Interviewer: Let's start with the two molecules. The target is a DUF2158 domain-containing protein from Noviherbaspirillum, possibly just one domain of it, and the binder is an antibody Fv with a VH and a VL chain. Residues are numbered straight along each chain as shown.
Target: MASVITHHSVRIVTLEPGDTVATQGLPGDIILEDIGRGWITHFIDEDGTVESYEDPFDTYNKALGSAKAAAEYQASGE
Starting design: VH: EVQLQQSGAELVRPGASVKLSCTASGFSSSSRGMHWVKQRPEQGLEWIGRIDLYSGETRYAPKFQDKATITADTSSNTAYLQLSSLTSEDTAVYYCTRYAMINFIIDVYWGQGTTLTVSS VL: DIQMTQTTSSLSASLGDRVTISCRASQDISNGLNWYQQKPDGTVKLLIYYALLLASGVPSRFSGSGSGTDYSLTISNLEQEDIATYFCQQYDSLPRTFGGGTKLEIK

This is the structural model for those sequences.
């Protein structure tokens, strides 16, 4: 049930209630999760390791913008 | 410490070529692109193009495709901007720029600028 | 090419004021917009990315807003160090393009 967009060849996945990073994420994904007090981001590297930005964004649009900027950060060669 | 250091000011004659450099230090290898920007007082800021420092792939703004050549030396983390057939219109300050991500927050770093003066 | 327009080329304000600088794109850029500050000595730093987000180390008195084609930078509680020229830049499509800049002076 997660929604997925692709920005500069990076999947940005928005979790819905009941979704998890483990069930919805693929290597290279950026994952957006609503934790009730805001939106956090998870980054999945090539080997499947997850790193998370633990300071929540107060709106979805800010979290999405951060994810898009991160995708652009990586995109110049891919 | 993240830094972009550009080569020094250049005074050159019309018709010549010049090669400007930008050396990066402290950036993650995930930050691949180096961009070049031209600034003139009356024309403002213009994006010239970019290079992927690791693959060498380049993209140029259409107006600079026949003027500029962007190259890189991956062993020294240095990008170069070569400008050919110089005219007075090439007199400007040239900046390199590069994205960084620090604590998952994006920043864009700019070099100090290189002044190019084309004069007879 | 996407044209970026800052219709106000210069503006004067007093210390402590709130100022708003506008930027318009010739087509929808989907918040793919940065705001830069260029100091009189030529040094440039990023203030806002994705139209809305503060870059690292930027004071919260800077904020970005807008969507589609219309975007703004707001500086609250204006300080002396805010004397600079402010540029918008779109990065939604290539070539990346800049607004003409708005020079801010303190009267």
């Amino acid at each position: 049930m997660a929604s997925v967009i692709t920005h500069h060849s990076v999947r940005i996945v928005t979790l819905e209630p009941g979704d998890t990073v483990a069930t919805q994420g693929l290597p290279g994904d950026i994952i957006l999760e609503d934790i009730g007090r805001g939106w956090i981001t998870h980054f999945i590297d090539e080997d499947g390791t997850v790193e998370s930005y633990e300071d929540p964004f107060d709106t979805y649009n800010k979290a999405l913008g951060s994810a898009k900027a991160a995708a652009e950060y990586q995109a110049s060669g891919e | 410490e993240v830094q972009l250091q550009q080569s020094g000011a250049e005074l050159v004659r019309p018709g010549a070529s010049v090669k400007l450099s930008c050396t990066a230090s402290g950036f993650s290898s995930s930050s691949r692109g180096m961009h070049w920007v031209k600034q003139r007082p009356e024309q403002g800021l213009e994006w010239i193009g970019r290079i992927d420092l690791y693959s060498g792939e380049t993209r140029y703004a259409p107006k600079f495709q026949d003027k500029a050549t962007i190259t890189a030396d991956t062993s020294s983390n240095t990008a170069y901007l070569q400008l050919s057939s110089l005219t007075s219109e090439d007199t400007a300050v040239y900046y390199c720029t590069r994205y960084a991500m620090i604590n998952f927050i994006i920043d864009v770093y700019w070099g100090q600028g290189t002044t190019l003066t084309v004069s007879s | 090419d996407i044209q970026m327009t800052q219709t106000t080329s210069s503006l004067s304000a007093s210390l402590g004021d709130r100022v708003t600088i506008s930027c318009r794109a010739s087509q929808d850029i989907s918040n793919g917009l940065n705001w830069y500050q260029q100091k009189p000595d030529g040094t440039v730093k990023l203030l806002i990315y994705y139209a809305l987000l503060l870059a690292s180390g930027v004071p919260s008195r800077f904020s970005g807003s807008g969507s589609g084609t219309d975007y703004s930078l707001t500086i609250s509680n204006l300080e002396q160090e805010d004397i600079a020229t402010y540029f918008c830049q779109q990065y939604d499509s290539l070539p990346r393009t800049f607004g003409g800049g708005t020079k801010l002076e303190i009267k």
How does the starting design sit?

Designer: In the model, both chains share one helical stretch of the target, roughly N61 to S76. VH S30, S31, Y99, M101 and I106 gather around target Y73, while VH F104 reaches strand residues F43, E51 and Y53. On the VL side, Y49 meets A69, Y50 covers G65 and K68, L52 meets K62, L53 nestles among F57, K62, G65 and S66, and Y91 touches E72. Every structure and every gain, loss or tie we discuss is computed, not measured.

Interviewer: The first variant has two replacements in VH CDR-H3: M to Y at position 101 and I to E at position 102. What do the old residues do?

Designer: M101 lies against target A70 and Y73; I102 has no steady contact. The variant is a better predicted binder and becomes the parent sequence. Y101 keeps both neighbors, and E102 still touches nothing steadily. Elsewhere, the backbones of VH R32 and G33 now hydrogen-bond with the backbone of G77. An aromatic ring beside Y73 may suit this spot, but the two replacements came together, so neither can claim the gain.

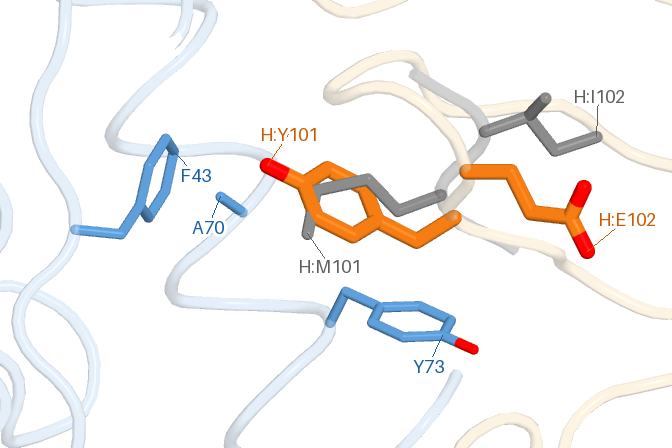
Close-up of VH M101Y and I102E, with the old side chains in gray, the new ones in orange and target residues F43, A70 and Y73 in blue. The close-ups each come from a single predicted structure, whose polar contacts are dashed; a bond that most other predictions lack is treated as absent in the text.

Interviewer: Next, on VL, L to Q at position 53, in CDR-L2.

Designer: L53 sits among target F57, K62, G65 and S66. Replacing it is expected to hurt badly, so the parent sequence is unchanged. The model no longer finds a placement it can trust, which leaves no new contacts to read. The likely reason is polarity: glutamine gives up the greasy side chain that leucine offers F57.

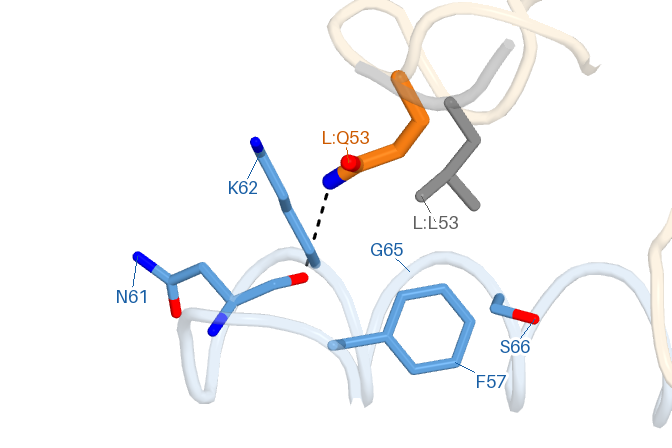
Close-up of VL L53Q beside target residues F57, N61, K62, G65 and S66.

Interviewer: Back in CDR-H3, a variant pairs Y to I at VH position 101 with I to E at VH position 105.

Designer: Y101 rests on target A70 and Y73, while I105 only grazes Y53. This variant is a far poorer predicted binder and is dropped. Again there is no dependable placement to inspect. Losing the ring at 101 or putting a charge at 105 could each be at fault, and the pair can't tell us which.

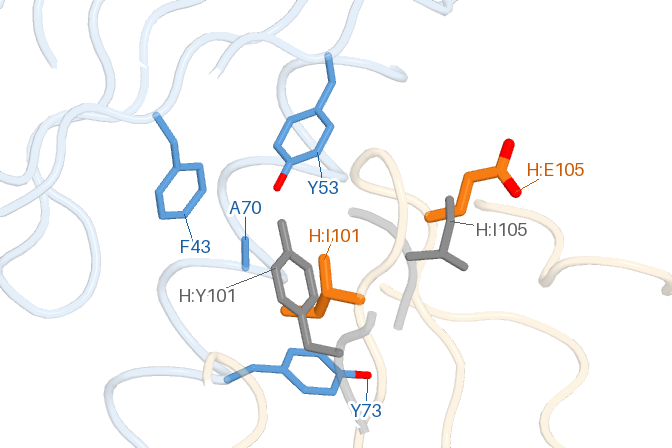
Close-up of VH Y101I and I105E, with target residues F43, Y53, A70 and Y73.

Interviewer: What about two larger side chains in VH: S to Y at position 31 and A to W at position 100?

Designer: The backbone of S31 hydrogen-bonds to target Y73, and A100 makes slight contact with the same residue. Together the replacements are expected to hurt a great deal, and the parent sequence stands. The predicted placement becomes unreliable. Crowding around Y73 is a plausible cause, though the variant doesn't separate the two.

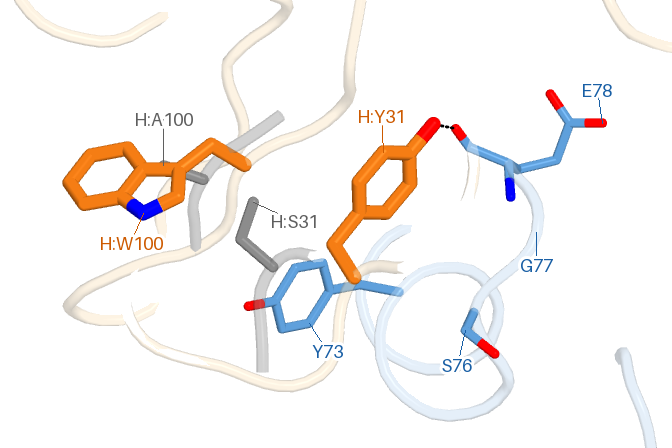
Close-up of VH S31Y and A100W, with target residues Y73, S76, G77 and E78.

Interviewer: Now a single replacement in CDR-L1: G to R at VL position 32.

Designer: G32 has no steady contact with the target. With arginine there, the variant is a better predicted binder, and it is the new parent sequence. R32 forms a salt bridge with target E72, the likely source of the gain: opposite charges meet where glycine offered no side chain. The VH side also rearranges. R50 picks up a salt bridge with E78, while H35 and R50 lose hydrogen bonds to the target's backbone.

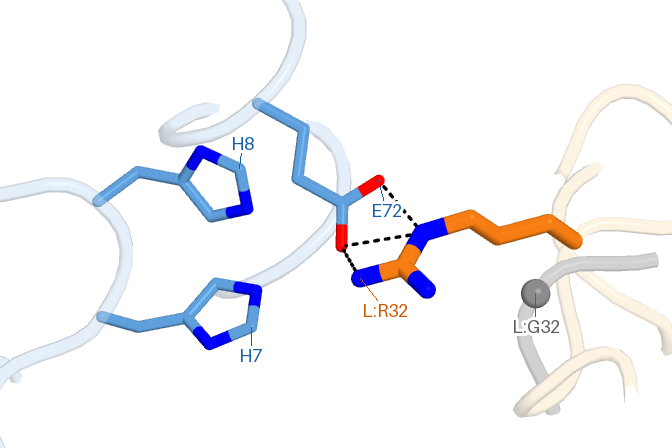
Close-up of VL G32R, with target residues H7, H8 and E72.

Interviewer: One replacement per chain next: Y to T at VH position 99 and Y to D at VL position 50.

Designer: VH Y99 lies against target E78. VL Y50 spans G65, K68, A69 and E72, and also hydrogen-bonds to E72. The variant is a much poorer predicted binder, so we keep the parent sequence. The whole binder shifts. T99 touches Y73 and E78, with a hydrogen bond to the backbone of E78, but D50 ends up near E72, a residue of the same charge. That repulsion probably contributes, although Y99T may matter too.

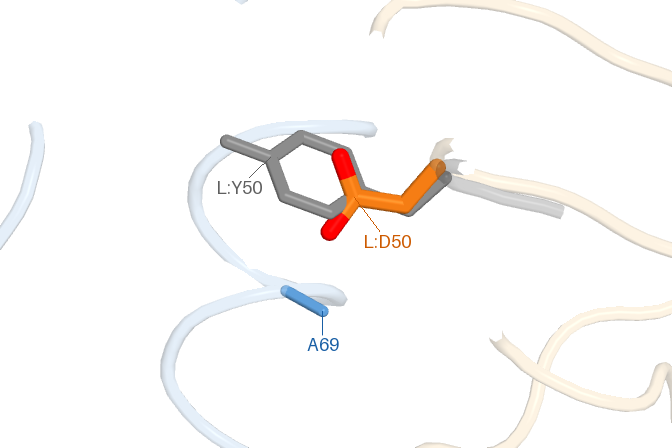
Close-up of VL Y50D near target residue A69, with the old binder laid onto the new pose.

Interviewer: And R to H at VH position 50, in CDR-H2?

Designer: R50 holds a salt bridge with target E78. Removing it makes almost no predicted difference, and the parent sequence is retained. H50 hardly reaches E78, and two hydrogen bonds elsewhere in VH, from S30 to Y73 and from R32 to G77, disappear as well. The contacts alone would suggest a loss, so they don't explain the tie.

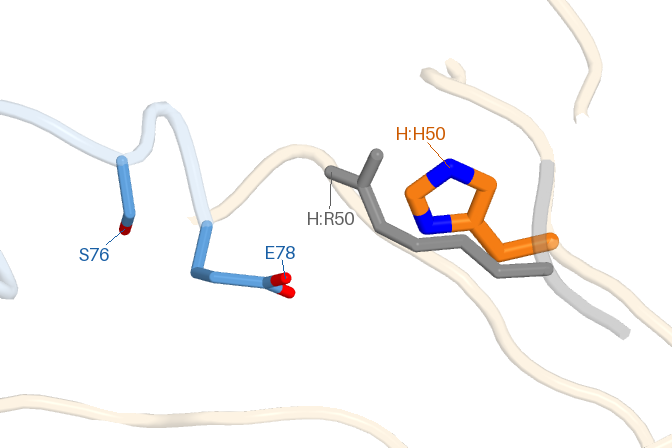
Close-up of VH R50H, with target residues S76 and E78.

Interviewer: The next variant combines Y to R at VH position 54 with N to D at VL position 31.

Designer: Neither old residue has a steady contact with the target. Even so, the pair is expected to help, and this variant becomes the parent sequence. R54 and D31 don't touch the target steadily either. The one listed change is that VL L52 again rests on K62, which hardly accounts for the improvement. The cause stays open.

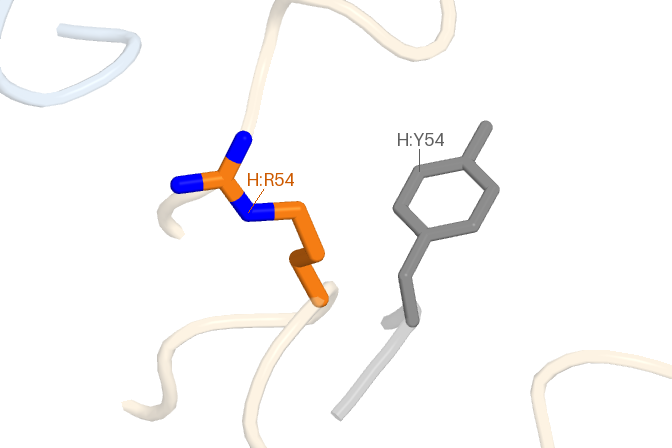
Close-up of VH Y54R, where no target residue is close enough to be drawn.

Interviewer: Then R to K at VH position 32, together with Y to D at VL position 91.

Designer: VH R32 lies against target S76 and G77, with a backbone-to-backbone hydrogen bond to G77. VL Y91 only brushes E72. Predicted binding falls sharply, so the variant is not carried forward. K32 now hydrogen-bonds to the backbones of Y73 and S76, but S30 and S31 lose their hold on Y73, and D91 has no steady contact. A negative charge at 91, near E72, may be unwelcome; the lysine could equally be to blame.

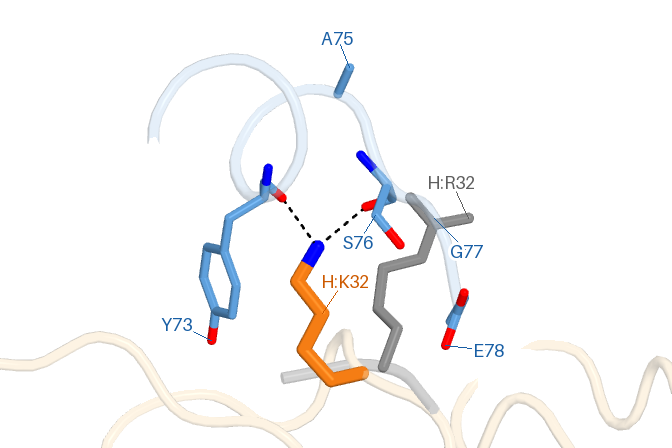
Close-up of VH R32K, with target residues Y73, A75, S76, G77 and E78.

Interviewer: VL position 50 returns, this time alone: Y to N.

Designer: In the parent sequence, Y50 still covers target G65, K68, A69 and E72 and hydrogen-bonds to E72. The asparagine variant is a poorer predicted binder, and Y50 stays. N50 contacts only G65, including a hydrogen bond to its backbone. Size is the probable issue: the shorter side chain has no ring to spread across the helix.

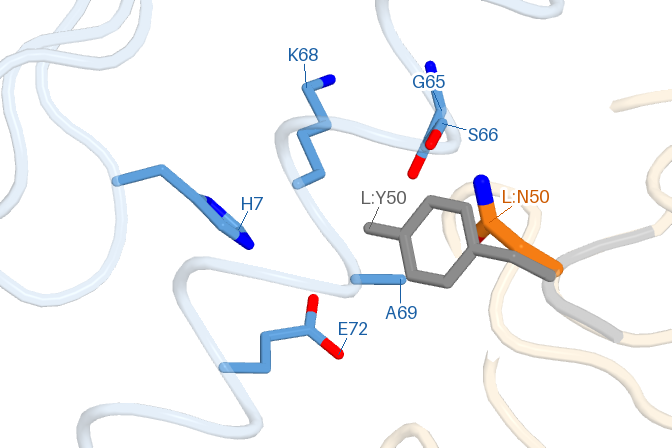
Close-up of VL Y50N, with target residues H7, G65, S66, K68, A69 and E72.

Interviewer: What happens with F to W at VH position 104?

Designer: F104 sits against target F43, E51, S52 and Y53. Tryptophan is expected to hurt here, so phenylalanine remains in the parent sequence. W104 keeps F43, E51 and Y53 but loses S52, while VH I106 gains contact with A69. Perhaps the larger ring system fits this site less well.

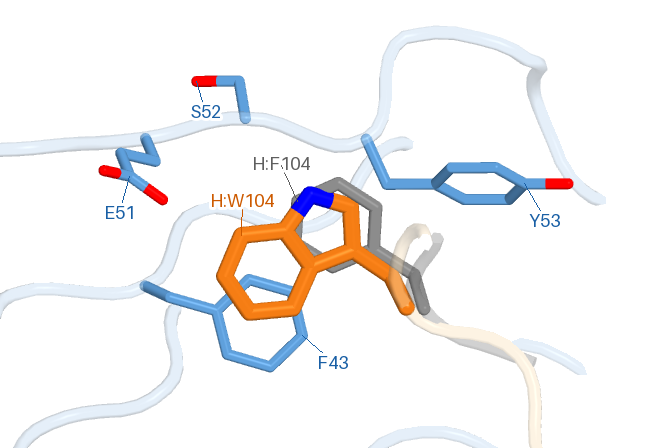
Close-up of VH F104W, with target residues F43, E51, S52 and Y53.

Interviewer: And the same position with a smaller side chain, F to L?

Designer: The starting contacts are the same four strand residues. This time the predicted drop is large, and the variant is set aside. L104 reaches only F43 and Y53, and S30 and S31 also let go of Y73. Leucine is greasy but smaller and not aromatic, so it probably fills the site poorly.

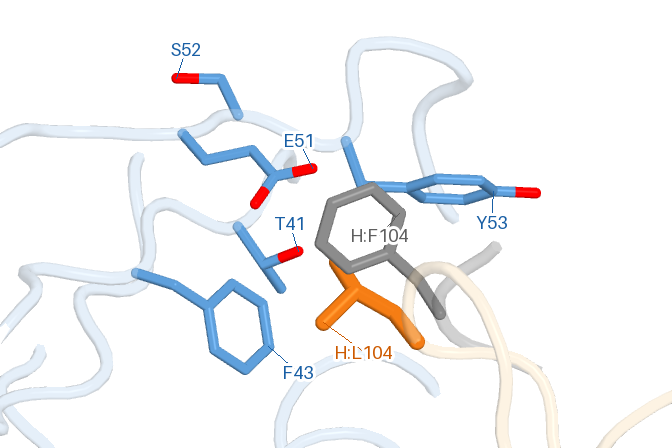
Close-up of VH F104L, with target residues T41, F43, E51, S52 and Y53.

Interviewer: Now VL CDR-L3, with R to G at position 96.

Designer: R96 makes a salt bridge with target E78. Its removal leaves predicted binding about level, and the parent sequence doesn't change. G96 has no steady contact. This salt bridge seems to add little on its own, perhaps because VH R50 also pairs with E78.

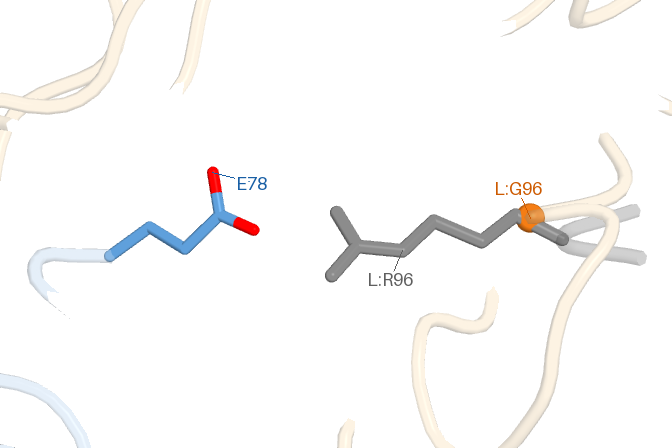
Close-up of VL R96G, with target residue E78.

Interviewer: Another pair: I to T at VH position 105 and L to F at VL position 53.

Designer: I105 makes only marginal contact with target Y53, and L53 holds F57, K62, G65 and S66. The combination is a far poorer predicted binder, and it goes no further. F53 keeps all four neighbors, yet VL L52 next to it loses N61 and K62, and T105 touches nothing steadily. The bulkier ring may be disturbing L52, but the threonine's share is unknown.

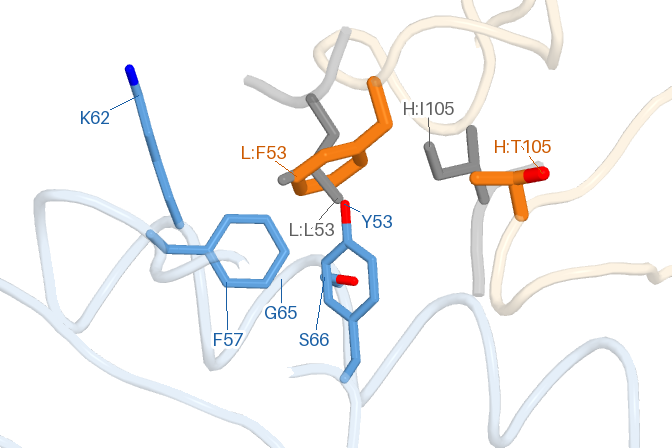
Close-up of VL L53F and VH I105T, with target residues Y53, F57, K62, G65 and S66.

Interviewer: And S to T at VH position 31 with Y to L at VL position 50?

Designer: The backbone of S31 hydrogen-bonds to target Y73; Y50 has its broad contact with G65, K68, A69 and E72, plus the hydrogen bond to E72. Together these replacements are expected to hurt severely, and the model can't place the variant reliably. Leucine can't make a side-chain hydrogen bond to E72, which may be part of it, but threonine's effect isn't isolated.

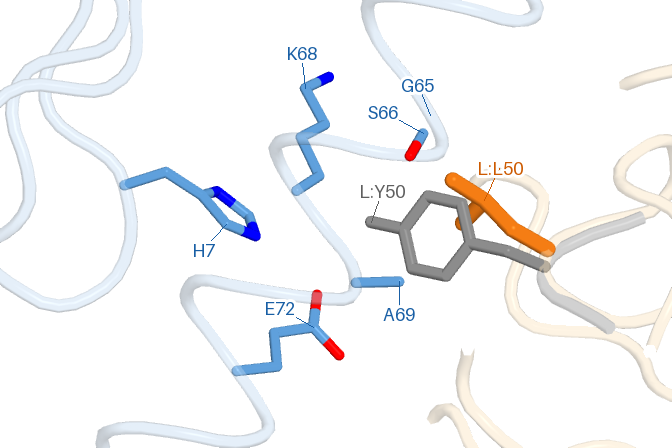
Close-up of VL Y50L, with the variant laid onto the earlier design's pose and target residues H7, G65, S66, K68, A69 and E72.

Interviewer: So which sequence stands at the end?

Designer: The variant that brought in VH R54 and VL D31, on top of VH Y101 and E102 and VL R32. It is a far better predicted binder than the starting design, and its modelled interface is confident.
Final design: VH: EVQLQQSGAELVRPGASVKLSCTASGFSSSSRGMHWVKQRPEQGLEWIGRIDLRSGETRYAPKFQDKATITADTSSNTAYLQLSSLTSEDTAVYYCTRYAYENFIIDVYWGQGTTLTVSS VL: DIQMTQTTSSLSASLGDRVTISCRASQDISDRLNWYQQKPDGTVKLLIYYALLLASGVPSRFSGSGSGTDYSLTISNLEQEDIATYFCQQYDSLPRTFGGGTKLEIK

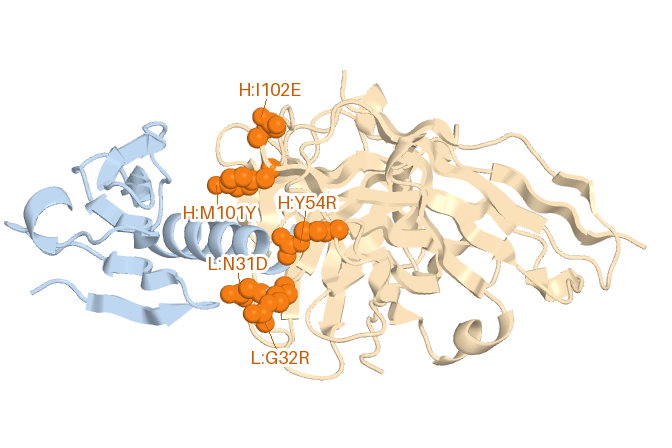
The whole final complex, with the target in pale blue, the binder in pale orange and the side chains that differ from the start as orange spheres.

Interviewer: What does this target want from a binder?

Designer: The predictions favor an aromatic and greasy surface with positive charge in the right place. At VH 104, phenylalanine suits the patch around F43 and Y53; tryptophan and leucine, each tried alone, both lose. At VL 50, keep tyrosine, which spans the helix and hydrogen-bonds to E72. Asparagine alone is worse, and aspartate and leucine fail in pairs. At VL 53, leucine suits the pocket near F57: glutamine alone is strongly disfavored, and phenylalanine fails alongside a second replacement.

Charge matters at E72. Arginine at VL 32 helps by itself, while aspartates at VL 50 and 91 appear only in losing pairs, so avoiding negative charge there is sensible but unproven. At E78, losing either VH R50 or VL R96 alone costs little; losing both is untested.

Around Y73, the predictions lean toward tyrosine at VH 101 and a small serine at VH 31, though both rest on paired replacements. The same caution covers isoleucine at VH 105. VH R54 and VL D31 are worth keeping as a pair, for reasons the contacts don't show.